# Editing a nanobody against a YokE-like PH domain protein

The target, a YokE-like PH domain-containing protein from Paracholeplasma, possibly one domain of it: MKVNELIDQIKQTSDYSGNKPTYIGILPNDGGIINTFPQAILTFDETTFNVYLFDGLIRLKYAGENYRFSFSDLREIELGKYNFKERYIKLVFSDTRFIAFNYRLKVKDFDVQKENIEAFIDKLEQISTSSN

The starting nanobody: QVQLVESGGGLVQAGGSLRLSCAASGFTFSIYETAWYRQAPGKEREWVAAIGTLFGSTKYADSVKGRFTISRDNAKNTVYLQMNSLKPEDTAVYYCYVETRGDYWGQGTQVTVSA

Computed backbone of the complex, before any changes:
Amino acid sequence: MKVNELIDQIKQTSDYSGNKPTYIGILPNDGGIINTFPQAILTFDETTFNVYLFDGLIRLKYAGENYRFSFSDLREIELGKYNFKERYIKLVFSDTRFIAFNYRLKVKDFDVQKENIEAFIDKLEQISTSSN
Amino acid sequence: QVQLVESGGGLVQAGGSLRLSCAASGFTFSIYETAWYRQAPGKEREWVAAIGTLFGSTKYADSVKGRFTISRDNAKNTVYLQMNSLKPEDTAVYYCYVETRGDYWGQGTQVTVSA
């Protein structure tokens, strides 16, 4: 499975928006907005970020399930280590719901992964420091 | 220039207590999970505890649950490890750790627990 093929599936619809796609894995934790473990693509722009969910295990398929969130709705941000090779981001919104996901810095045949997720983290850091 | 500076280590008798501190700078401390690791002589460095940014977001290795408490003070950019009921097997160099763009470790602080 190649990440660029997943991005292409979304782009064959009218759903795709934002920039700097990143391959992520959803973590439902206890009570997250998304309560299963789908693989997903993350994009963002100045005001929003988008999560596009994929069905399946062997051949991932985009069937139209996506979420759009506003950065202005974030109340809490947590970045950390998920396991030996993966890191996590947890985002809690003003209504107390949350989304969490893991990611790797390197993904086979997707060279922009590190650059793109680091840009997303830069945006999160800007939001955190500007609230002072 | 991420920096982590541990303090509070020392020599203590079994059953005693110590409080470790880790002062952080050079990154946005308030949004990153921070952890303590330890390394005993001749052993691999092992994870001890971690704290996220949310209430109730603490995690502990089984060997320290109920005895150690991790906490943080975002106003002081500091994470703490309160170590109670210390045992000789807790003897190790204790390291503060954060993973931002890279892996960052403090210099370590020695904890020695005598029988």
């Amino acid at each position: 499975m190649k990440v660029n093929e997943l991005i292409d599936q979304i782009k064959q619809t009218s759903d795709y928006s934002g920039n700097k796609p990143t391959y992520i894995g959803i973590l439902p934790n206890d009570g997250g907005i998304i309560n299963t473990f789908p693989q997903a693509i993350l994009t963002f722009d100045e005001t929003t970020f988008n999560v596009y969910l994929f069905d399946g295990l062997i051949r991932l398929k985009y069937a139209g399930e996506n979420y759009r969130f506003s950065f202005s709705d974030l109340r809490e941000i947590e970045l950390g280590k998920y396991n030996f090779k993966e890191r996590y981001i947890k985002l809690v919104f003003s209504d107390t719901r949350f989304i969490a996901f893991n990611y790797r810095l390197k993904v086979k045949d997707f060279d922009v992964q590190k650059e793109n997720i680091e840009a997303f983290i830069d945006k999160l850091e800007q939001i955190s420091t500007s609230s002072n | 220039q991420v920096q982590l500076v541990e303090s509070g280590g020392g020599l203590v008798q079994a059953g005693g207590s110590l409080r470790l501190s880790c002062a952080a700078s050079g990154f946005t401390f308030s949004i990153y999970e921070t952890a303590w690791y330890r390394q005993a002589p001749g052993k691999e460095r092992e994870w001890v505890a971690a704290i996220g940014t949310l209430f109730g977001s603490t995690k502990y290795a089984d060997s320290v649950k109920g005895r150690f408490t991790i906490s943080r003070d975002n106003a002081k950019n500091t994470v703490y490890l309160q170590m109670n009921s210390l045992k000789p097997e807790d003897t190790a160099v204790y390291y503060c750790y954060v993973e931002t763009r890279g892996d960052y470790w403090g210099q370590g602080t020695q904890v020695t627990v005598s029988a």

The site combines the target's strands, notably Glu76 to Lys81 and Arg87 to Val92, with a helical face running from Glu118 to Thr129. The nanobody's CDR1 loop pairs backbone to backbone with target Leu79, CDR2 lies near Glu78, and CDR3 reaches Arg87 and the helix. Numbering is sequential along each chain, with no antibody scheme applied.

All structures and outcomes here are computed, and real binding may differ. Each variant is compared with its parent, the best design so far.

## Glycine 52 to leucine, threonine 100 to arginine

What do larger side chains at these CDR2 and CDR3 positions do? The variant is a far poorer predicted binder. In the parent, Gly52 grazes target Glu78 and the backbone of Thr100 hydrogen-bonds to target Arg87. The variant cannot be placed reliably, so neither edit can be singled out.

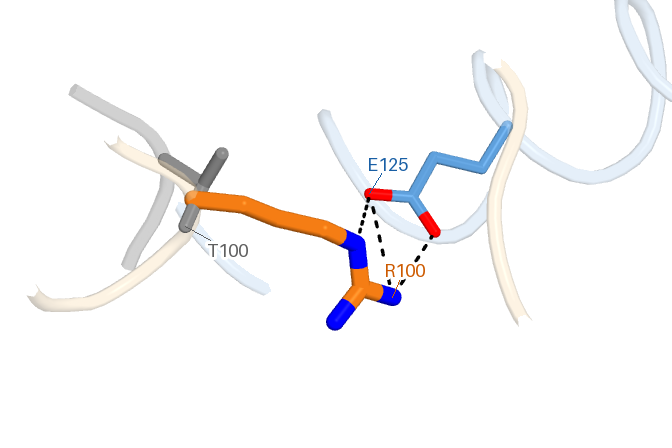
Threonine 100 to arginine near Glu125, with the old side chain gray, the new one orange and the target's residues blue. These views use one predicted model apiece and draw its polar contacts as dashes; the description keeps to bonds found in a majority of the models.

## Glycine 52 to lysine

How does lysine fare here on its own? It is predicted to be strongly deleterious. A positive charge beside target Glu78 looks attractive, but no dependable pose emerges. Glycine may leave room, or allow a backbone shape, that the loop needs.

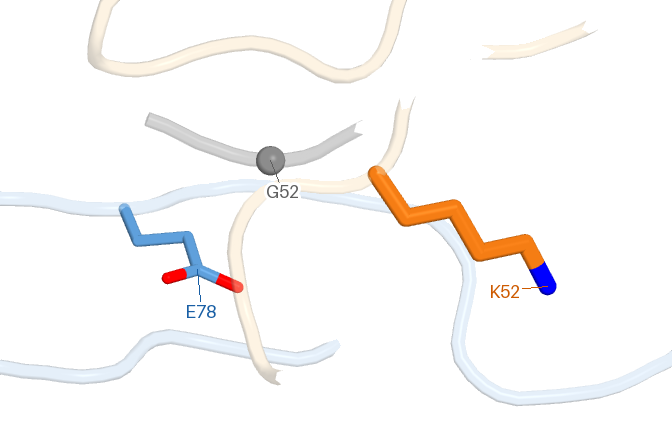
Glycine 52 to lysine beside target Glu78.

## Isoleucine 31 to valine, tyrosine 32 to asparagine, leucine 54 to isoleucine, serine 57 to histidine

What happens when CDR1 and CDR2 change together? The variant is much less likely to bind, by the model, and its placement is uncertain. The parent's Ile31 and Tyr32 cover target Leu79, Leu54 rests against the strands, and Ser57 skims target Glu78. Shrinking the CDR1 pair may cost hydrophobic contact, though any of the edits could contribute.

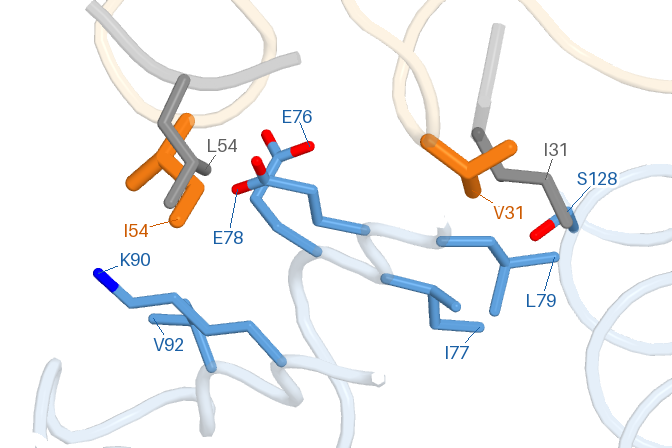
Leucine 54 to isoleucine and isoleucine 31 to valine, with target Glu76 to Leu79, Lys90, Val92 and Ser128.

## Leucine 54 to isoleucine

What does this CDR2 edit do alone? It is predicted to strengthen binding. Ile54 keeps leucine's contacts with target Glu76, Lys90 and Val92, adds Ile77 and Glu78, and forms a backbone hydrogen bond to Glu78. Branching nearer the backbone seems to suit this strand surface. The variant becomes the parent.

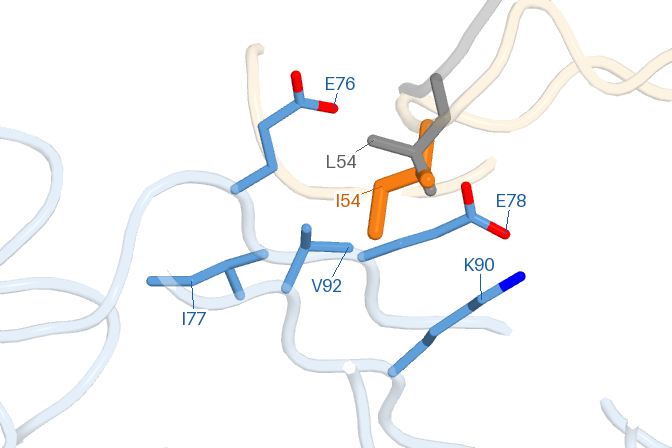
Leucine 54 to isoleucine among target Glu76, Ile77, Glu78, Lys90 and Val92.

## Glycine 52 to lysine, with Ile54 present

How does lysine behave in the edited CDR2? The variant is expected to be a much weaker binder. Glycine's light touch on target Glu78 again gives way to an unresolved placement, so Ile54 does not appear to ease the problem.

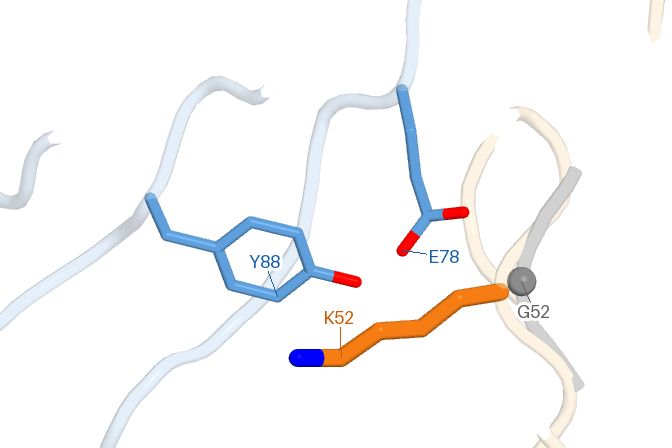
Glycine 52 to lysine near target Glu78 and Tyr88, with the variant laid onto the earlier design's pose.

## Serine 30 to glycine

What follows from removing this small CDR1 side chain? Binding is predicted to weaken sharply. Ser30 hydrogen-bonds to Ser128 on the target's helix, while the glycine variant has no trustworthy pose. Lost contact or a floppier loop could be responsible.

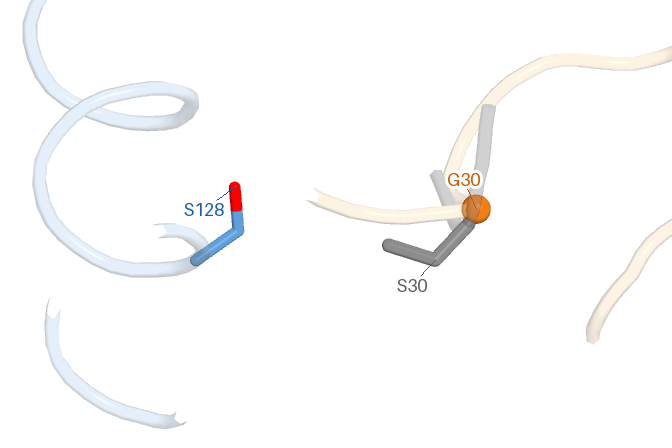
Serine 30 to glycine beside target Ser128.

## Tyrosine 32 to methionine, glutamate 99 to serine

How do these CDR1 and CDR3 replacements compare? They make a poorer predicted binder. Met32 still lies against target Leu79 but lacks tyrosine's hydrogen bond to Glu125. Ser99 touches target Lys81 and trades the salt bridge with Arg87 for a hydrogen bond. Binder Thr53 and Tyr97 gain bonds while Ser30 and Glu33 lose some, so the cause may be distributed.

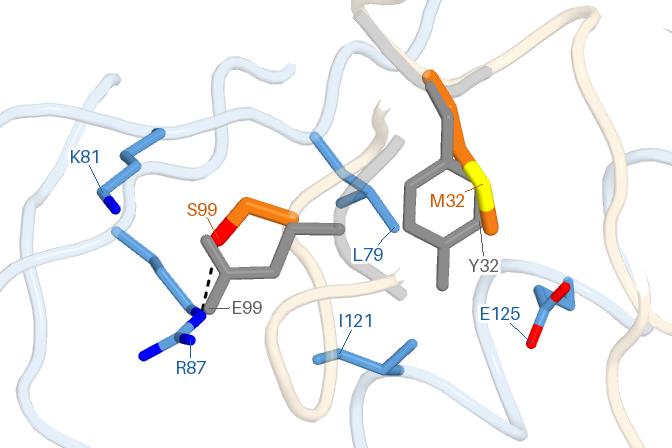
Glutamate 99 to serine and tyrosine 32 to methionine, with target Leu79, Lys81, Arg87 and Glu125.

## Serine 30 to lysine

What about a long side chain at this CDR1 position? It is predicted to be neutral. Lys30 lies against target Ser128 and hydrogen-bonds to its backbone and to Asn132, apparently making up for serine's bond. The parent keeps Ser30.

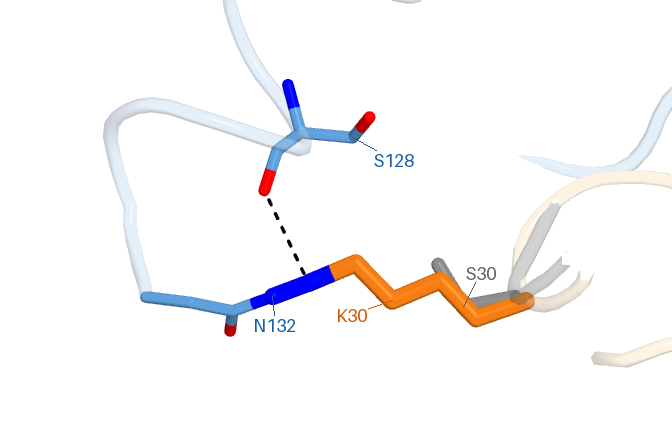
Serine 30 to lysine with target Ser128 and Asn132.

## Glycine 52 to lysine, threonine 53 to serine, phenylalanine 55 to asparagine, threonine 100 to tyrosine

What comes of reworking CDR2 along with a CDR3 position? The variant is less likely to bind, by the model. Lys52 now settles against target Glu78, and Ser53 bonds to Glu78 but loses threonine's bond to the Ile77 backbone. Asn55 gives up phenylalanine's contact with target Val92, as does the binder's Ile54. Tyr100 only brushes target Glu125, without the old backbone bond to Arg87. No single edit can be blamed.

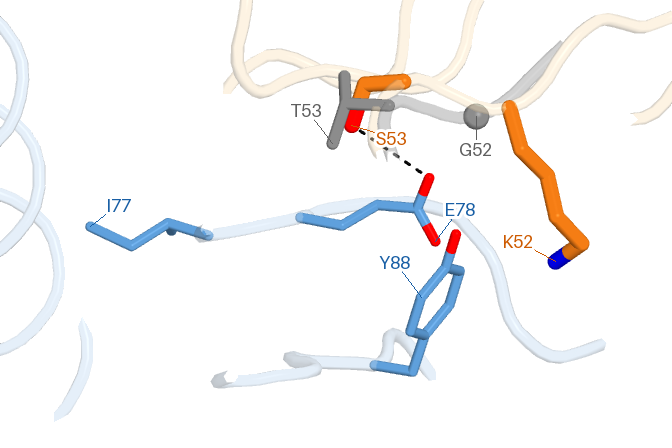
Threonine 53 to serine and glycine 52 to lysine, with target Ile77, Glu78 and Tyr88.

## Serine 30 to lysine, threonine 53 to serine, glutamate 99 to aspartate, threonine 100 to arginine

How does a set spanning all three loops fare? It yields a better predicted binder and becomes the parent. Lys30 rests on target Ser128 in place of serine's hydrogen bond, and Ser53 preserves the bonds to target Ile77 and Glu78. Asp99 keeps the salt bridge with target Arg87 and also touches Lys81.

Arg100 exchanges a backbone bond to target Arg87 for a salt bridge with Glu125, and binder Asp103 pairs with target Lys81. Better charge matching is a plausible explanation, though no edit is isolated. Since Arg100 is accommodated here, Leu52 is the likelier culprit in the first variant.

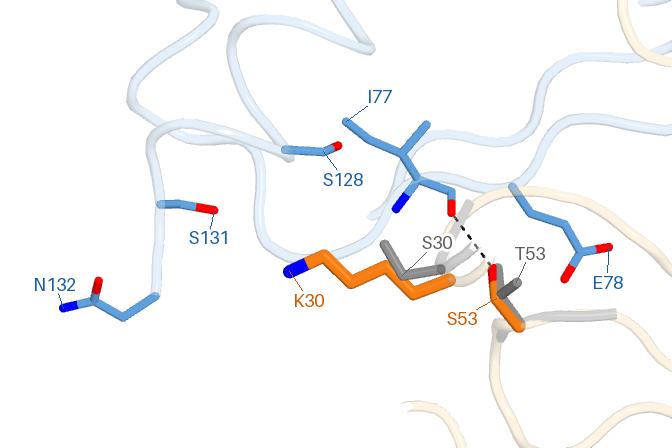
Threonine 53 to serine and serine 30 to lysine, with target Ile77, Glu78, Ser128 and Asn132.

## Isoleucine 31 to tyrosine, tyrosine 97 to tryptophan

What is the effect of bulky rings at these CDR1 and CDR3 positions? They are predicted to weaken binding greatly, and the complex cannot be modelled with confidence. The parent's Ile31 nestles among target Ile77, Leu79 and Glu125, whereas Tyr97 scarcely meets target Lys81. Crowding at position 31 is plausible, but Trp97 may also contribute.

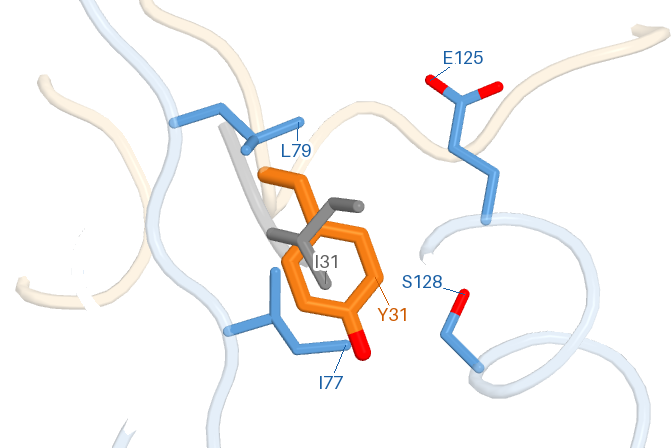
Isoleucine 31 to tyrosine with target Ile77, Leu79, Glu125 and Ser128.

## Glycine 52 to lysine, with Ser53 and Arg100 present

How does this parent respond to the CDR2 lysine? The variant is a far poorer predicted binder. Lys52 lies against target Glu78 without forming a salt bridge. Binder Tyr32 gains contact with target Glu125, but Ile54 leaves target Val92 and Asp103 loses target Lys81. Fitting a side chain here seems to disturb the wider interface.

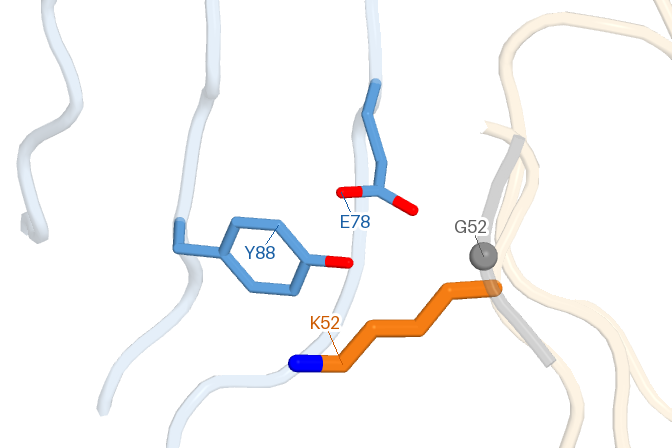
Glycine 52 to lysine with target Glu78 and Tyr88.

## Isoleucine 31 to methionine, serine 53 to tyrosine

What do these replacements along the target's strand do? Together they are predicted to be strongly deleterious. Met31 keeps isoleucine's contacts and adds target Leu124. Tyr53 leans on target Glu76 and keeps the backbone bond to Glu78, but loses the bond to Ile77, while binder Lys30 leaves target Ser128. These modest shifts do not fully explain so large a drop.

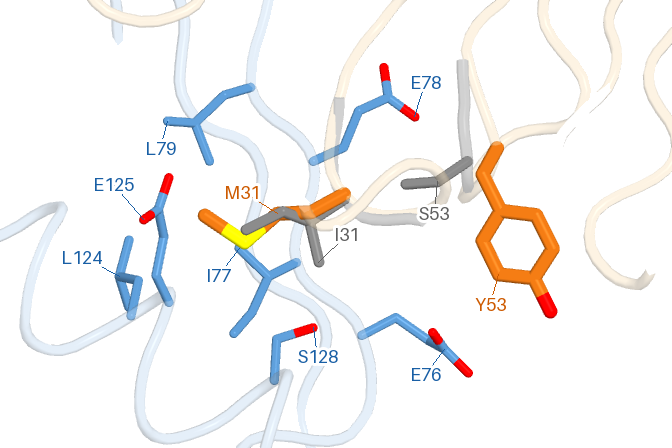
Isoleucine 31 to methionine and serine 53 to tyrosine, with target Glu76 to Leu79, Leu124 and Glu125.

## Aspartate 99 to asparagine

What happens when this CDR3 residue keeps its size but loses its charge? The variant is expected to be a weaker binder. Asn99 only hydrogen-bonds to target Arg87, where aspartate forms a salt bridge and also touches Lys81. Together with the Ser99 variant, this suggests that the basic patch favors an acid.

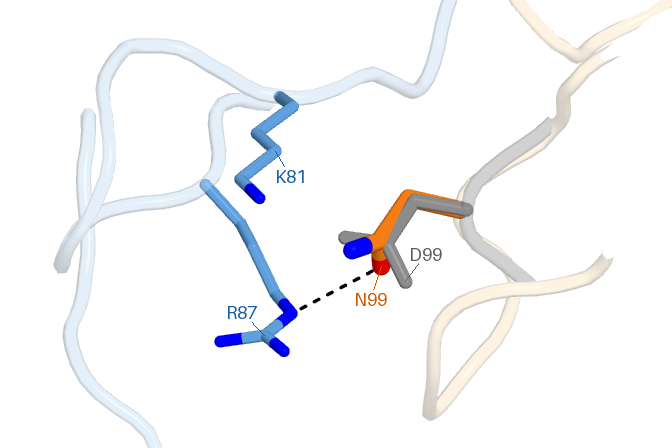
Aspartate 99 to asparagine with target Lys81 and Arg87.

## Threonine 28 to isoleucine, threonine 34 to methionine

How do more hydrophobic residues at either end of CDR1 fare? They are predicted to be beneficial, and both carry forward. Thr28 only skims the target's helix, whereas Ile28 sits against Glu125, probably using the nonpolar part of that side chain. Position 34 has no consistent target contact before or after, so any effect of methionine is likely indirect.

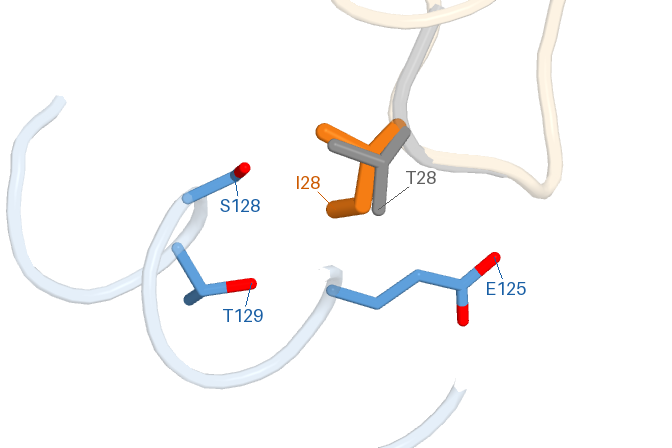
Threonine 28 to isoleucine with target Glu125, Ser128 and Thr129.

## Phenylalanine 55 to asparagine, tyrosine 97 to aspartate

What if rings in CDR2 and CDR3 give way to small polar residues? The variant is more likely to bind, by the model, and becomes the parent. Asp97 turns tyrosine's hydrogen bond with target Lys81 into a salt bridge, and framework Tyr37 bonds to the same lysine.

Asn55 abandons phenylalanine's contacts with target Lys90, Val92 and Phe98. Binder Glu33 and Asp99 also lose some packing, and Arg101 its bridge to target Glu125. The pairing at Lys81 may outweigh these losses, though the edits are not separated.

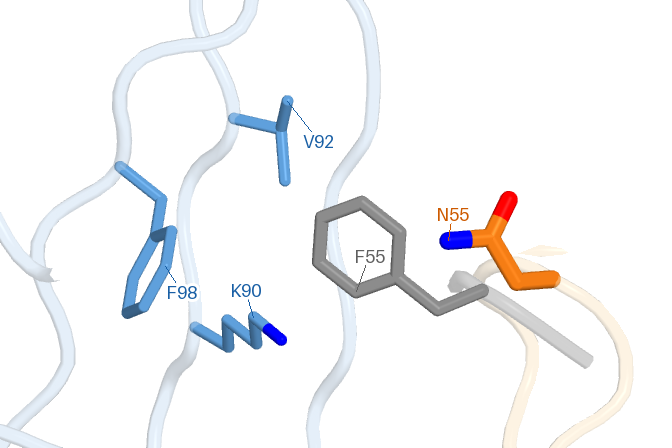
Phenylalanine 55 to asparagine with target Lys90, Val92 and Phe98.

## Glutamate 33 to lysine, serine 53 to alanine

What does a CDR1 charge reversal do alongside a trimmed CDR2 side chain? The pair is predicted to be neutral, and the parent stays. Lys33 keeps the backbone pairing with target Leu79 and touches Tyr88 instead of Gly80 and Lys81. Ala53 loses the bond to target Ile77 but keeps its backbone bond to Glu78 and rests against it. Binder Arg101 regains target Glu125 while Tyr37 and Asp97 release target Lys81, so gains and losses may cancel.

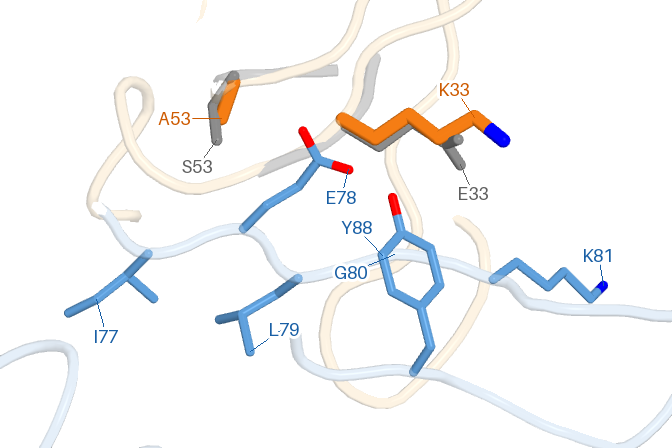
Glutamate 33 to lysine and serine 53 to alanine, with target Ile77 to Lys81 and Tyr88.

## Arginine 101 to glycine

What does removing this CDR3 side chain do? It is predicted to weaken binding. Arg101 lies along target Glu118, bonds to its backbone and forms a salt bridge with Asp122. Glycine merely grazes target Arg87 and Leu105. Binder Asp99 regains packing against Arg87, but this apparently cannot replace the grip on the acidic helix. The parent keeps Arg101.

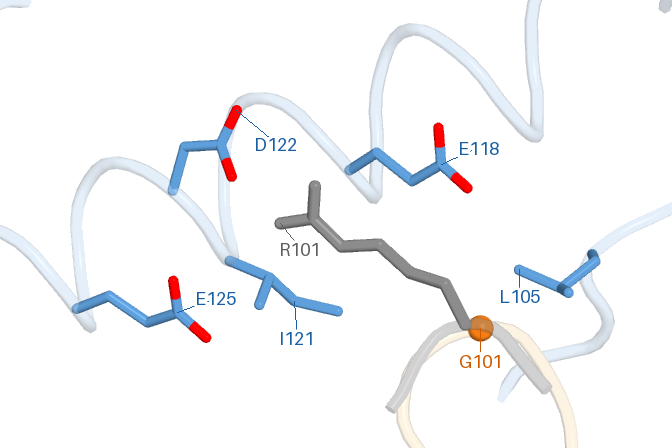
Arginine 101 to glycine with target Leu105, Glu118, Ile121, Asp122 and Glu125.

## What this target favors

The best design overall is the variant that introduces Asn55 and Asp97: QVQLVESGGGLVQAGGSLRLSCAASGFIFKIYEMAWYRQAPGKEREWVAAIGSINGSTKYADSVKGRFTISRDNAKNTVYLQMNSLKPEDTAVYYCDVDRRGDYWGQGTQVTVSA

It is a far better predicted binder than the start, with a confidently modelled interface. It carries Ile28, Lys30, Met34, Ser53, Ile54, Asn55, Asp97, Asp99 and Arg100.

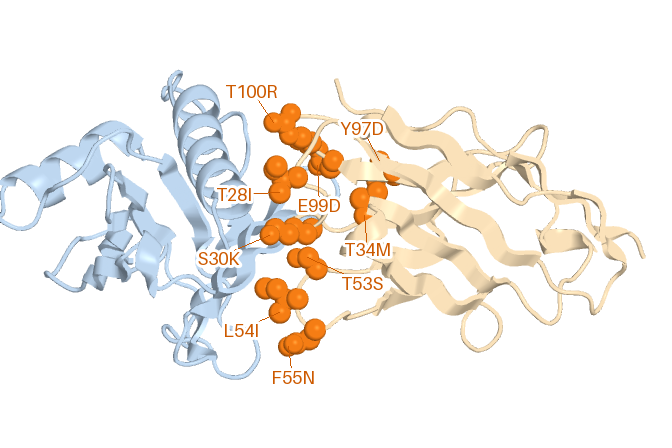
The final complex, with the target pale blue, the binder pale orange and side chains that differ from the start as orange spheres.

Along the target's strand, the predictions favor backbone pairing with Leu79 through binder positions 31 and 33, with Ile31 and Tyr32 covering it. In CDR2 they favor glycine at 52, a small residue at 53 and isoleucine at 54, reaching toward target Val92. A ring at 55 appears dispensable.

They also favor matched charges in CDR3. Acids at 97, 99 and 103 face the target's Lys81 and Arg87, while arginines at 100 and 101 meet its Glu125 and Asp122. Farther along the helix, Ile28 supplies nonpolar contact, and either serine or lysine at 30 reaches target Ser128.

The predictions argue against large side chains at 52, glycine at 30 or 101, and an uncharged residue at 99. Replacing Ile31 or Tyr32, or putting a ring at 53, also looks unfavorable, although those edits appear only in combination with others.